# Mutating an antibody Fv against a cyclic nucleotide-binding domain-containing protein

The target is a cyclic nucleotide-binding domain-containing protein from Bacteroidota.

Target sequence (residues cited without a prefix): MNKNLLKENILKNVEISNADMNKICDHFEPYTVQKGEFLLTQGSICKFEGFVLEGCFRVFTLDKKGNENTLYFAAKDWWLMDLDSFMNQTPSDLNMQALENSKVLMIDKSNKQFLYEQLPVVEKLFRIMSQKSIAAWQRRVVRNHSLTAKERYQYFIDTYSEIASKLTDRQISSYLGITHEFLSKIKKKKE

Starting Fv (heavy chain H: and light chain L:, each numbered sequentially): VH: EVQLVESGGGLVKPGGSLRLSCAASGFAFRAYDMHWVRQTPEKRLEWVATISNNGGSTYFPDSVKGRFTISRDNAKNSLYLQMNSLRAEDTAVYYCARTSEDEQWPQYYGMGVWGQGTTVTVSS VL: DIVMTQTPLSLSVTPGQPASISCKSSQRLVDDLGNNNLNWYLQKPGQSPQLLIYYASNRASGVPDRFSGSGSGTDFTLKISRVEAEDVGVYYCMQNLQLPYTFGGGTKVEIK

Predicted structure:
Amino acid sequence: MNKNLLKENILKNVEISNADMNKICDHFEPYTVQKGEFLLTQGSICKFEGFVLEGCFRVFTLDKKGNENTLYFAAKDWWLMDLDSFMNQTPSDLNMQALENSKVLMIDKSNKQFLYEQLPVVEKLFRIMSQKSIAAWQRRVVRNHSLTAKERYQYFIDTYSEIASKLTDRQISSYLGITHEFLSKIKKKKE
Amino acid sequence: EVQLVESGGGLVKPGGSLRLSCAASGFAFRAYDMHWVRQTPEKRLEWVATISNNGGSTYFPDSVKGRFTISRDNAKNSLYLQMNSLRAEDTAVYYCARTSEDEQWPQYYGMGVWGQGTTVTVSS
Amino acid sequence: DIVMTQTPLSLSVTPGQPASISCKSSQRLVDDLGNNNLNWYLQKPGQSPQLLIYYASNRASGVPDRFSGSGSGTDFTLKISRVEAEDVGVYYCMQNLQLPYTFGGGTKVEIK
């Protein structure tokens, strides 16, 4: 399985020698995932962190009433993480489901820890990616507090245009934190 | 369609004032930081002002600080540039522009959406 | 202020041939997150500037893959692998690492 996309992604974050790059990539294992298959189910321990080579995933939780609350979508060139469950090796609150046939590179905790111990650049890499992720989540929280549902929908379509064409209204509404019926109303009010 | 339309340009004498407007449509205006950039007659591009999405932070280069004020009205999808104490060197085409952002990472792209510009001429 | 220097000032290119534009900054443009805060814009005749490249090497949405950006630190390059007629215009680099944001002086690209 070709790992060039992972190499390109890593290079966006850090300067790194070819030798160190190859060592990092050698610890990622390829997996093929069928449409509808779960990489992680709520209540299970997350034993991996993934990088998407092809396809699309939905990361979501089920509340006590069975409502889906989607945290994010991950497509080509995205990382898949449940950091809390992976780091602490505790049951996850999240589901990760393939929305189409997908290919993912995965690293387990022991191999990631080995890389941290052997290659100082790995700590820089994951620190930078974590800081970028935290800033992105903060922006999303601010938008949820400050924008109307219609504005959040418009922002989503602008930002996730390729992914949005692959999603059902139920999946989009789950991400926006609104009902499917309310999303239908928003879509009819195009202005 | 995503659109930015500037207005309010014109001829003004040195020391005068002018207010530029930028009407935004087709996107969630208040989700985005906004900018003014000007292009001089020599075709140089100069950043003039930035305002945060909620209007809480504004930024200017020294060349216009204290003379220019940027504001926005998120209810009207409008961006403004108030220009006071105008000088000959302020003569330019003024563009409003929208910051580009990526949902996955907090990447502050350059300015991905630009208006057509409005011309300001400062001349005796 | 960070000074941005573009070379050449103008460039005449035979259609279908490659072109290369240099942008040099007076200080490093890499931030604490490893991003090179360098953008490229094209202003076609009679039009507003349009974003081509951000973070030195990422193509903006809708930009053809014949455009590529490279470089890091202080030295950056925009390449067009095969120049087409619609690529005519003035190319500007811009830094947004720190205020004030500053542009290069521009490079005019023409077809021979």

All structures and effects here are computational: prediction, not an assay, decides each outcome.

## Variant 1: H:Y32V + H:W105F

The H:Y32V + H:W105F variant is predicted to bind less avidly than the starting design. Originally, H:Y32 in CDR-H1 rests against target Y155, and H:W105 in CDR-H3 covers the helical residues M129, K132 and S133. Smaller side chains may cover these surfaces less well, but the variant cannot be placed reliably on the target, and neither mutation can be singled out.

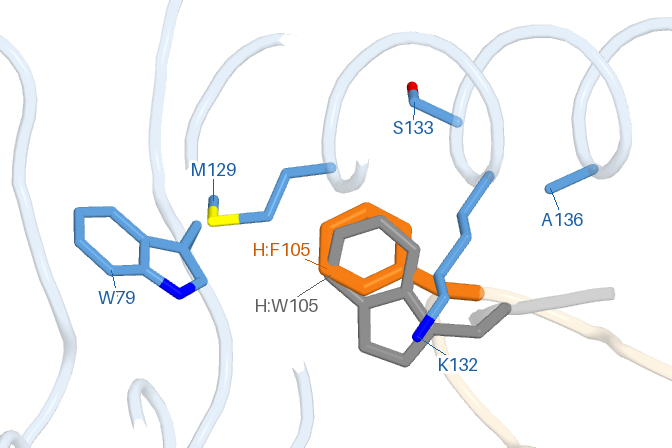
H:W105F near target M129, K132 and S133, with the old side chain gray, the new one orange and target residues blue. Dashes in these pictures mark polar contacts in a single prediction; the description keeps to bonds found in a majority of the models.

## Variant 2: H:E103I + H:Y108D

Benchmarked against the starting design, H:E103I + H:Y108D ranks higher for predicted binding. In CDR-H3, H:E103 gives up a salt bridge to R143 and a hydrogen bond to Y175, while the new isoleucine lies against the aromatic W78 and Y160. H:D108 forms a salt bridge with R139, replacing the tyrosine's hydrogen bond and packing. Both exchanges are chemically complementary, and either may supply the gain. Both are carried forward.

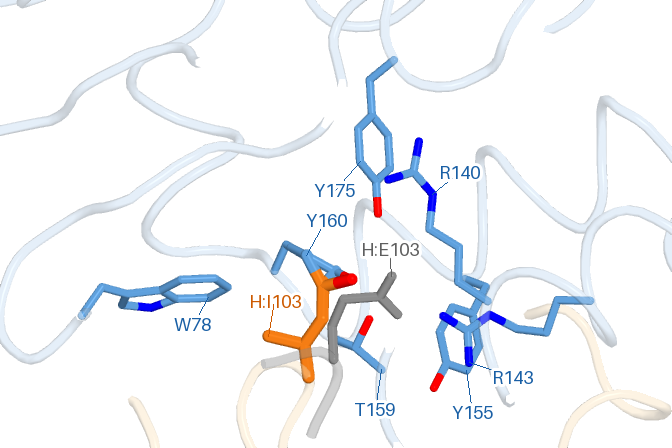
H:E103I among target W78, R143, Y160 and Y175.

## Variant 3: H:R30Y + L:G34W

H:R30Y + L:G34W brings a predicted loss of affinity against the best design so far. H:R30 in CDR-H1 ordinarily pairs with E151, touches L147 and hydrogen-bonds to the S146 backbone, while L:G34 in CDR-L1 grazes K12 and N13. Tyrosine removes a charge and tryptophan adds bulk, but without a dependable model of the complex the cause stays open.

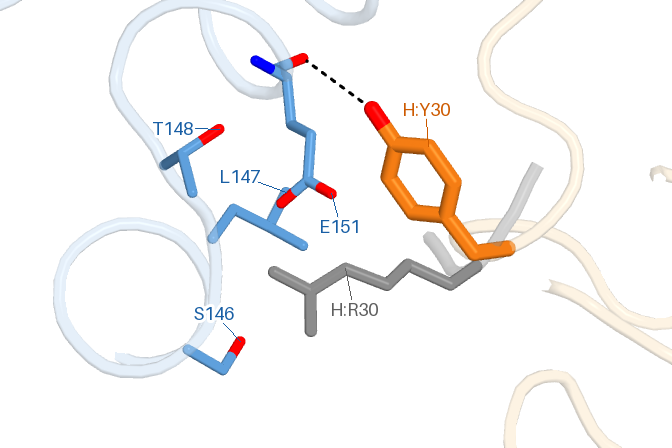
H:R30Y beside target S146, L147 and E151.

## Variant 4: H:A31V + H:R98H

With H:A31V + H:R98H, binding is expected to fall sharply relative to the best design so far. The small H:A31 fits against L147 and Y155, and H:R98 in CDR-H3 forms a salt bridge with D158. Branched valine may crowd the first site, and histidine is shorter than arginine and mostly uncharged. The variant's placement is too uncertain to show whether either matters.

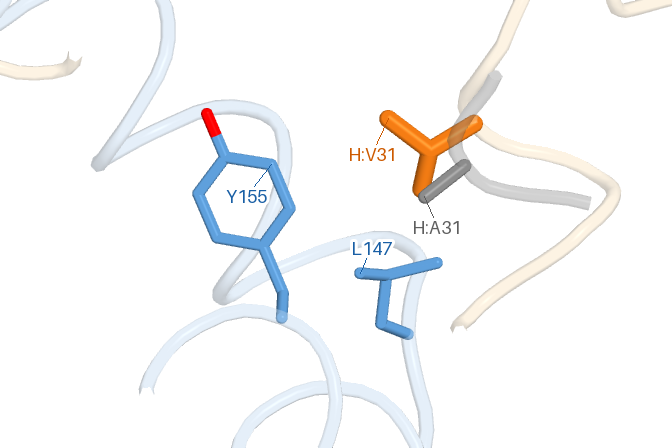
H:A31V beside target L147 and Y155.

## Variant 5: H:Q104I + H:Q107E

Predicted binding suffers greatly under H:Q104I + H:Q107E. In the best design so far, H:Q104 lies against W78 and hydrogen-bonds to it, whereas H:Q107 only brushes K132 and R139. Isoleucine removes the polar amide from the better-connected site, a plausible cause. However, no trustworthy complex emerges, and the added charge may also contribute.

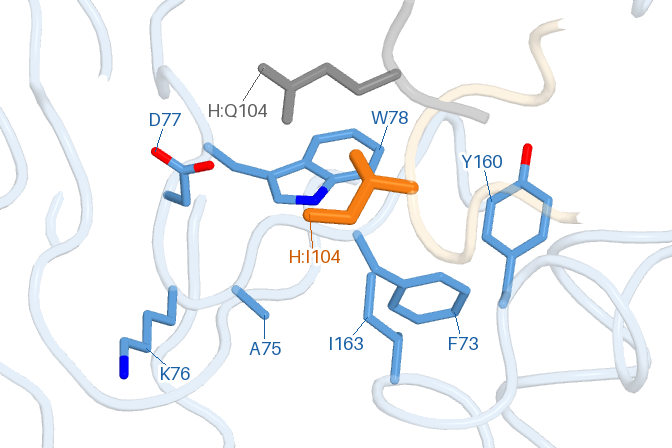
H:Q104I near target D77 and W78, with the variant laid onto the earlier design's pose.

## Variant 6: H:Y32G + H:Q104S

The H:Y32G + H:Q104S variant is predicted to bind far less avidly than the best design so far. Glycine removes the ring that meets Y155 and may loosen CDR-H1, while serine may be too short to reach W78. The new contacts are unresolved. Each position has now appeared in two losing pairs, which suggests, without proving, that both matter.

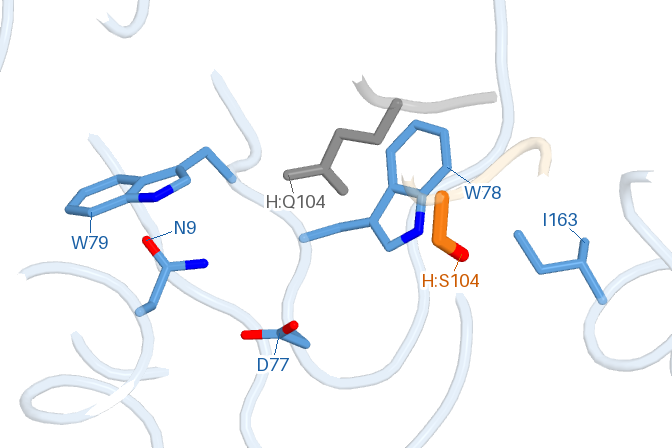
H:Q104S near target D77, W78 and W79, with the variant superposed on the earlier design's pose.

## Variant 7: H:G26S + H:P106L

Against the best design so far, H:G26S + H:P106L ranks far higher for predicted binding. H:L106 keeps the proline's backbone hydrogen bond to R139 and shifts its packing along the helix, from A135, A136 and R139 to A136, R139 and R140. Nearby, H:E101 gains a salt bridge to R143 and the H:I103 backbone bonds to Y160, although H:Q104 loses its bond to W78.

H:G26 skims Q154 and E191, and its replacement makes no lasting contact. The likelier source of the gain is therefore leucine, which may let CDR-H3 settle once proline's constraint is gone. Both mutations are carried forward.

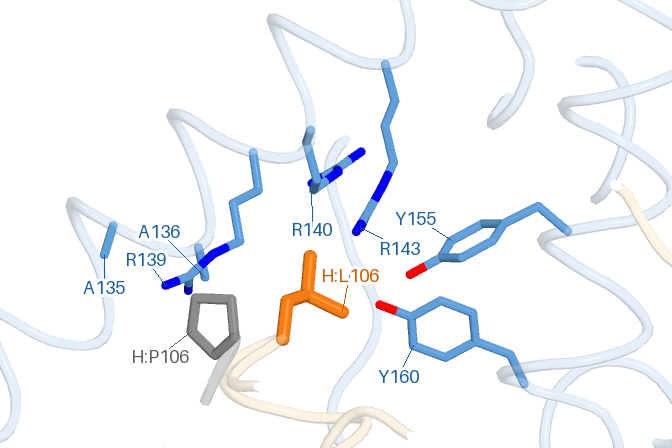
H:P106L against target A135, A136, R139 and R140.

## Variant 8: H:Y32F + H:L106P

H:Y32F + H:L106P gives a predicted loss of affinity against the best design so far. H:F32 still meets Y155, but without the hydroxyl it loses hydrogen bonds to D158 and T159. Restoring proline removes the H:E101 bridge to R143 and the H:I103 bond to Y160, though H:Q104 regains its bond to W78. This reversal supports a role for leucine in arranging the loop, but either mutation could be costly.

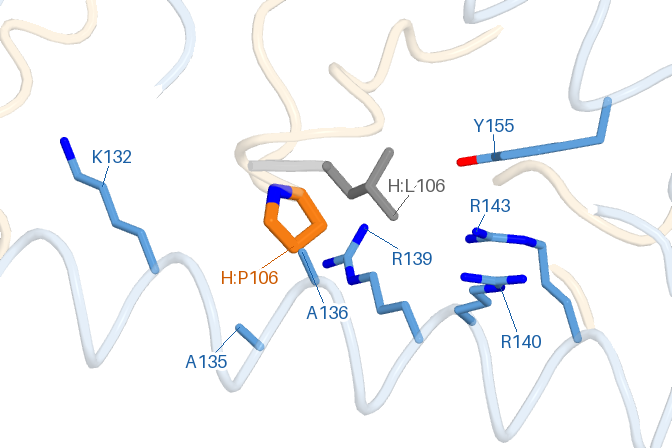
H:L106P beside target A135, A136, R139 and R140.

## Variant 9: H:R30Y

With H:R30Y alone, binding is expected to stay about level with the best design so far. Tyrosine gives up the E151 salt bridge and the S146 bond, but still lies against L147 and E151 and bonds to the E151 backbone. H:A28 shifts from E151 to Q154 and Y155. The charge thus seems dispensable, which casts suspicion on L:G34W in variant 3. Arginine is retained.

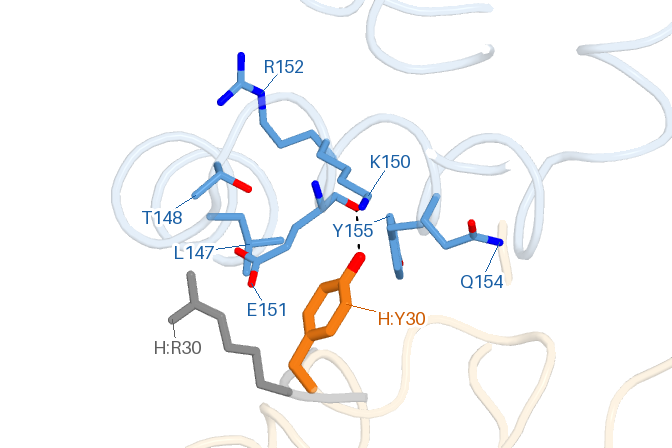
H:R30Y among target L147, E151, Q154 and Y155.

## Variant 10: H:R98E + L:N35W

Predicted binding is essentially unaffected by H:R98E + L:N35W, so the best design so far stands. H:E98 loses the salt bridge to D158, and L:W35 leans on K132 where asparagine makes a hydrogen bond. New contacts, from H:S26 to D158 and from H:F27 to K150 and Q154, may compensate. Since H:R98 can be replaced here, H:A31V becomes the stronger suspect in variant 4.

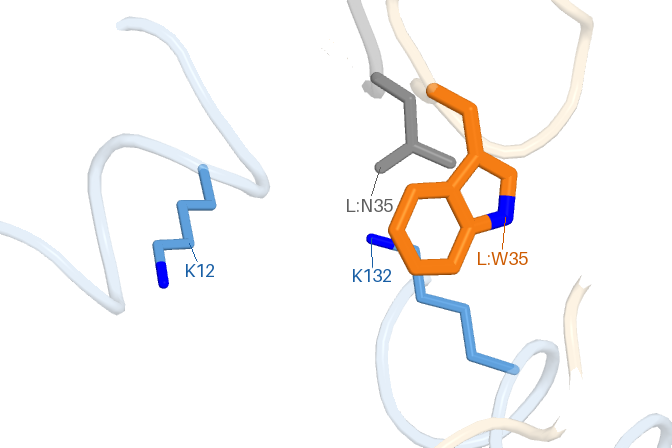
L:N35W near target K12 and K132.

## Variant 11: H:A31L + H:L106P

The H:A31L + H:L106P variant is predicted to bind far less avidly than the best design so far. It enlarges the alanine that touches L147 and removes the leucine lying along A136, R139 and R140. No reliable arrangement is obtained. Because the same proline accompanies a milder loss in variant 8, crowding at H:31 probably adds to the damage.

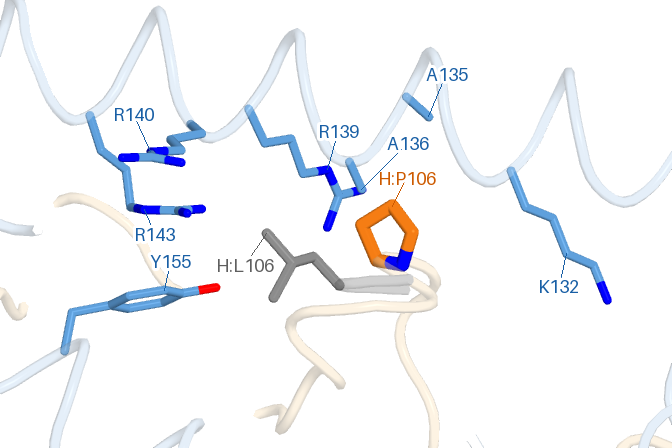
H:L106P near target A136, R139 and R140.

## Variant 12: L:N36K

Compared with the best design so far, L:N36K ranks higher for predicted binding. This CDR-L1 asparagine has no persistent target contact, and lysine only just reaches L11, which hardly explains the gain. The nearby L:L33, however, acquires a backbone hydrogen bond to K132, so the benefit may come indirectly through the loop's position. The mutation is carried forward.

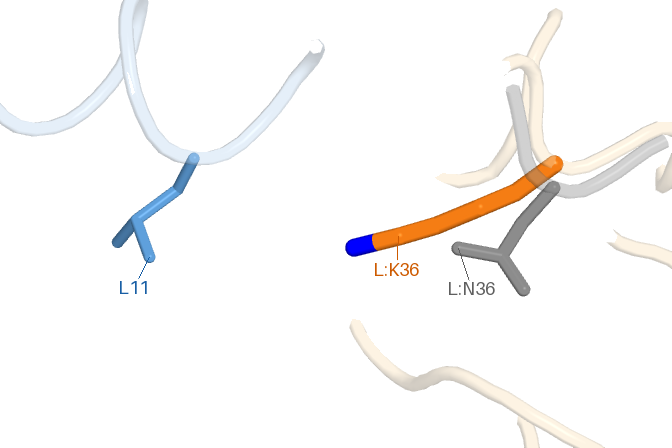
L:N36K near target L11.

## Variant 13: H:L106N + L:L33S

H:L106N + L:L33S leads to a predicted affinity loss against the best design so far. H:N106 keeps the backbone bond to R139 and adds a hydrogen bond to Y155, but no longer packs against R139, and H:I103 loses its bond to Y160. L:S33 keeps its backbone bond while giving up leucine's contact with Q131 and K132. Small polar groups appear to be poor substitutes for nonpolar coverage of this helix.

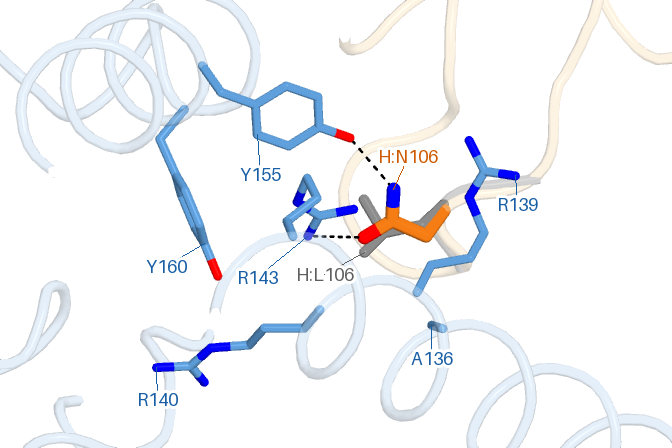
H:L106N among target A136, R139, Y155 and Y160.

## Variant 14: H:R30Y + L:K36W

With H:R30Y + L:K36W, binding is expected to decrease relative to the best design so far. H:Y30 makes the same contacts as in variant 9, although H:A28 and H:A31 lose touch with E151 and L147. L:W36 reaches E15, but the L:L33 backbone bond to K132 disappears. Since H:R30Y alone is about neutral in the earlier background, replacing the lysine is the more probable cause.

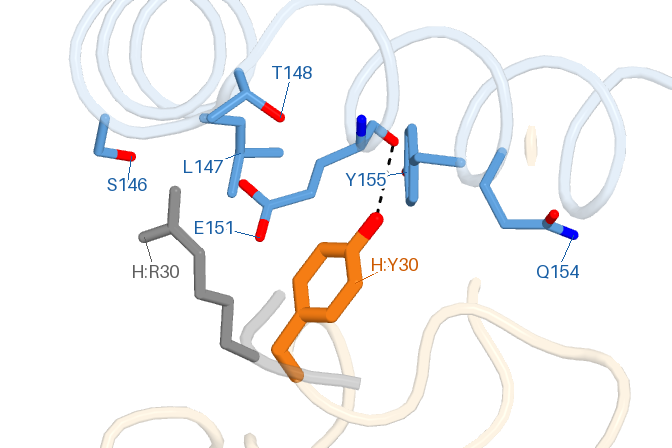
H:R30Y near target S146, L147 and E151.

## Variant 15: H:I103V + H:W105D

Under H:I103V + H:W105D, predicted binding suffers relative to the best design so far. Valine still touches W78 and Y160, but loses T159 and the backbone bond to Y160. H:D105 makes a backbone bond to R139 yet leaves M129, K132 and S133 uncovered. Hydrogen bonds from H:Q104 to W79 and from L:N58 to K12 also vanish. Reduced hydrophobic bulk at either site could account for the result.

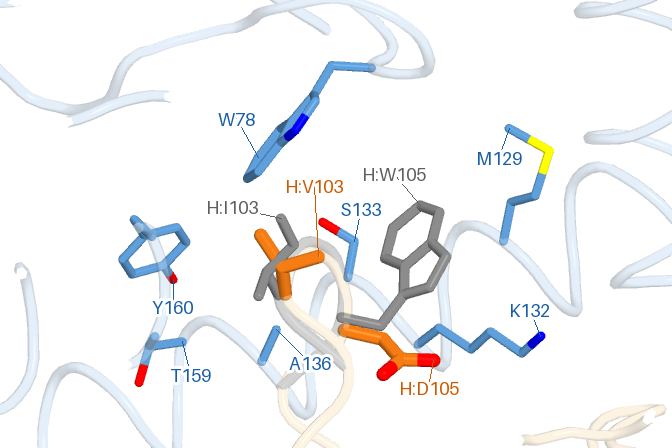
H:I103V + H:W105D with target W78, M129, K132, S133, T159 and Y160.

## Variant 16: H:L106I + H:Q107D

The H:L106I + H:Q107D variant is expected to bind less avidly than the best design so far. H:D107 turns a marginal contact with K132 into a salt bridge with R139. H:I106, however, touches only A135, abandoning A136 and R139, and the loop loses hydrogen bonds to D77, W79 and Y160. Either isoleucine's branching near the backbone or the new charge pair may pull CDR-H3 out of position.

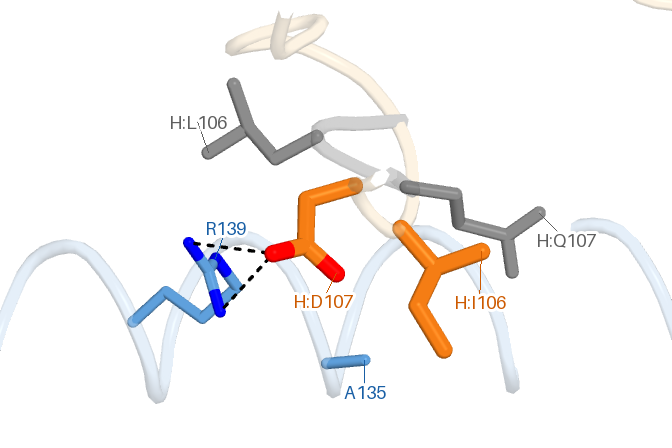
H:L106I + H:Q107D near target A135 and R139, with the old binder laid onto the new pose.

## Variant 17: H:W105S + L:N58H

Set against the best design so far, H:W105S + L:N58H ranks lower for predicted binding. Serine retains contact with K132 but not M129 or S133, and L:H58 in CDR-L2 rests against K12 without asparagine's hydrogen bond. H:I103 also parts from W78, and H:Q104 from the W79 backbone. Every replacement of H:W105 accompanies a loss, suggesting that its large ring matters, although none is tested alone.

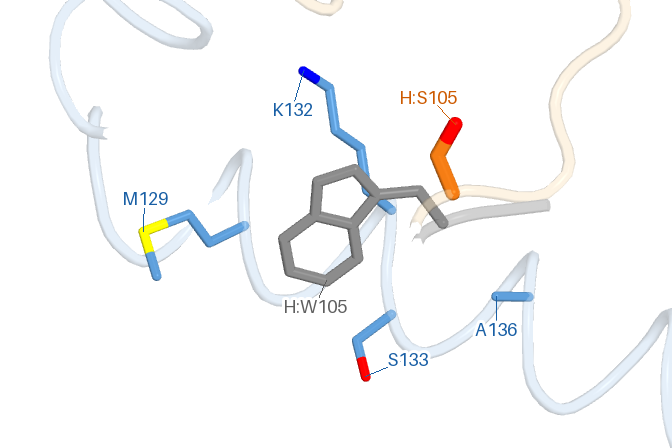
H:W105S beside target M129, K132, S133 and A136.

## The best design and what the target wants

The best design overall is variant 12, which carries H:G26S + H:E103I + H:P106L + H:Y108D + L:N36K. It ranks far above the start for predicted binding, and its interface is modelled with confidence.

Final sequence: VH: EVQLVESGGGLVKPGGSLRLSCAASSFAFRAYDMHWVRQTPEKRLEWVATISNNGGSTYFPDSVKGRFTISRDNAKNSLYLQMNSLRAEDTAVYYCARTSEDIQWLQDYGMGVWGQGTTVTVSS VL: DIVMTQTPLSLSVTPGQPASISCKSSQRLVDDLGNKNLNWYLQKPGQSPQLLIYYASNRASGVPDRFSGSGSGTDFTLKISRVEAEDVGVYYCMQNLQLPYTFGGGTKVEIK

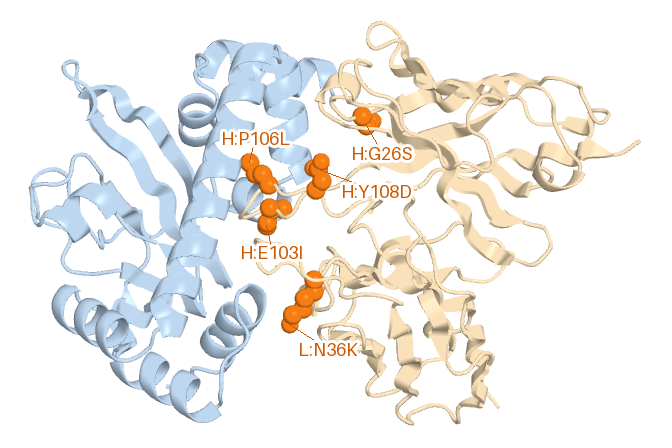
The whole final complex, with the target pale blue, the binder pale orange and side chains that differ from the start as orange spheres.

The predictions favor an interface carried by CDR-H3. They prefer isoleucine at H:103 against W78, T159 and Y160, tryptophan at H:105 over M129, K132 and S133, and leucine at H:106 along A136 and R139. Polar partners complete this hydrophobic set: glutamine at H:104 bonds to the strand backbone at D77 and W79, and aspartate at H:108 pairs with R139.

Around that loop, they favor a small alanine at H:31, a tyrosine at H:32 that reaches both Y155 and D158, leucine at L:33 against Q131 and K132, and lysine at L:36. The salt bridges from H:R30 and H:R98 appear replaceable when other contacts compensate.

The predictions argue against added bulk at H:31 and probably L:34, smaller side chains at H:32 or H:103 to H:105, and proline, asparagine or isoleucine at H:106. Most of these preferences are inferred from paired mutations. Together they suggest that a new hydrogen bond or salt bridge is a poor trade if it disturbs the packing of CDR-H3.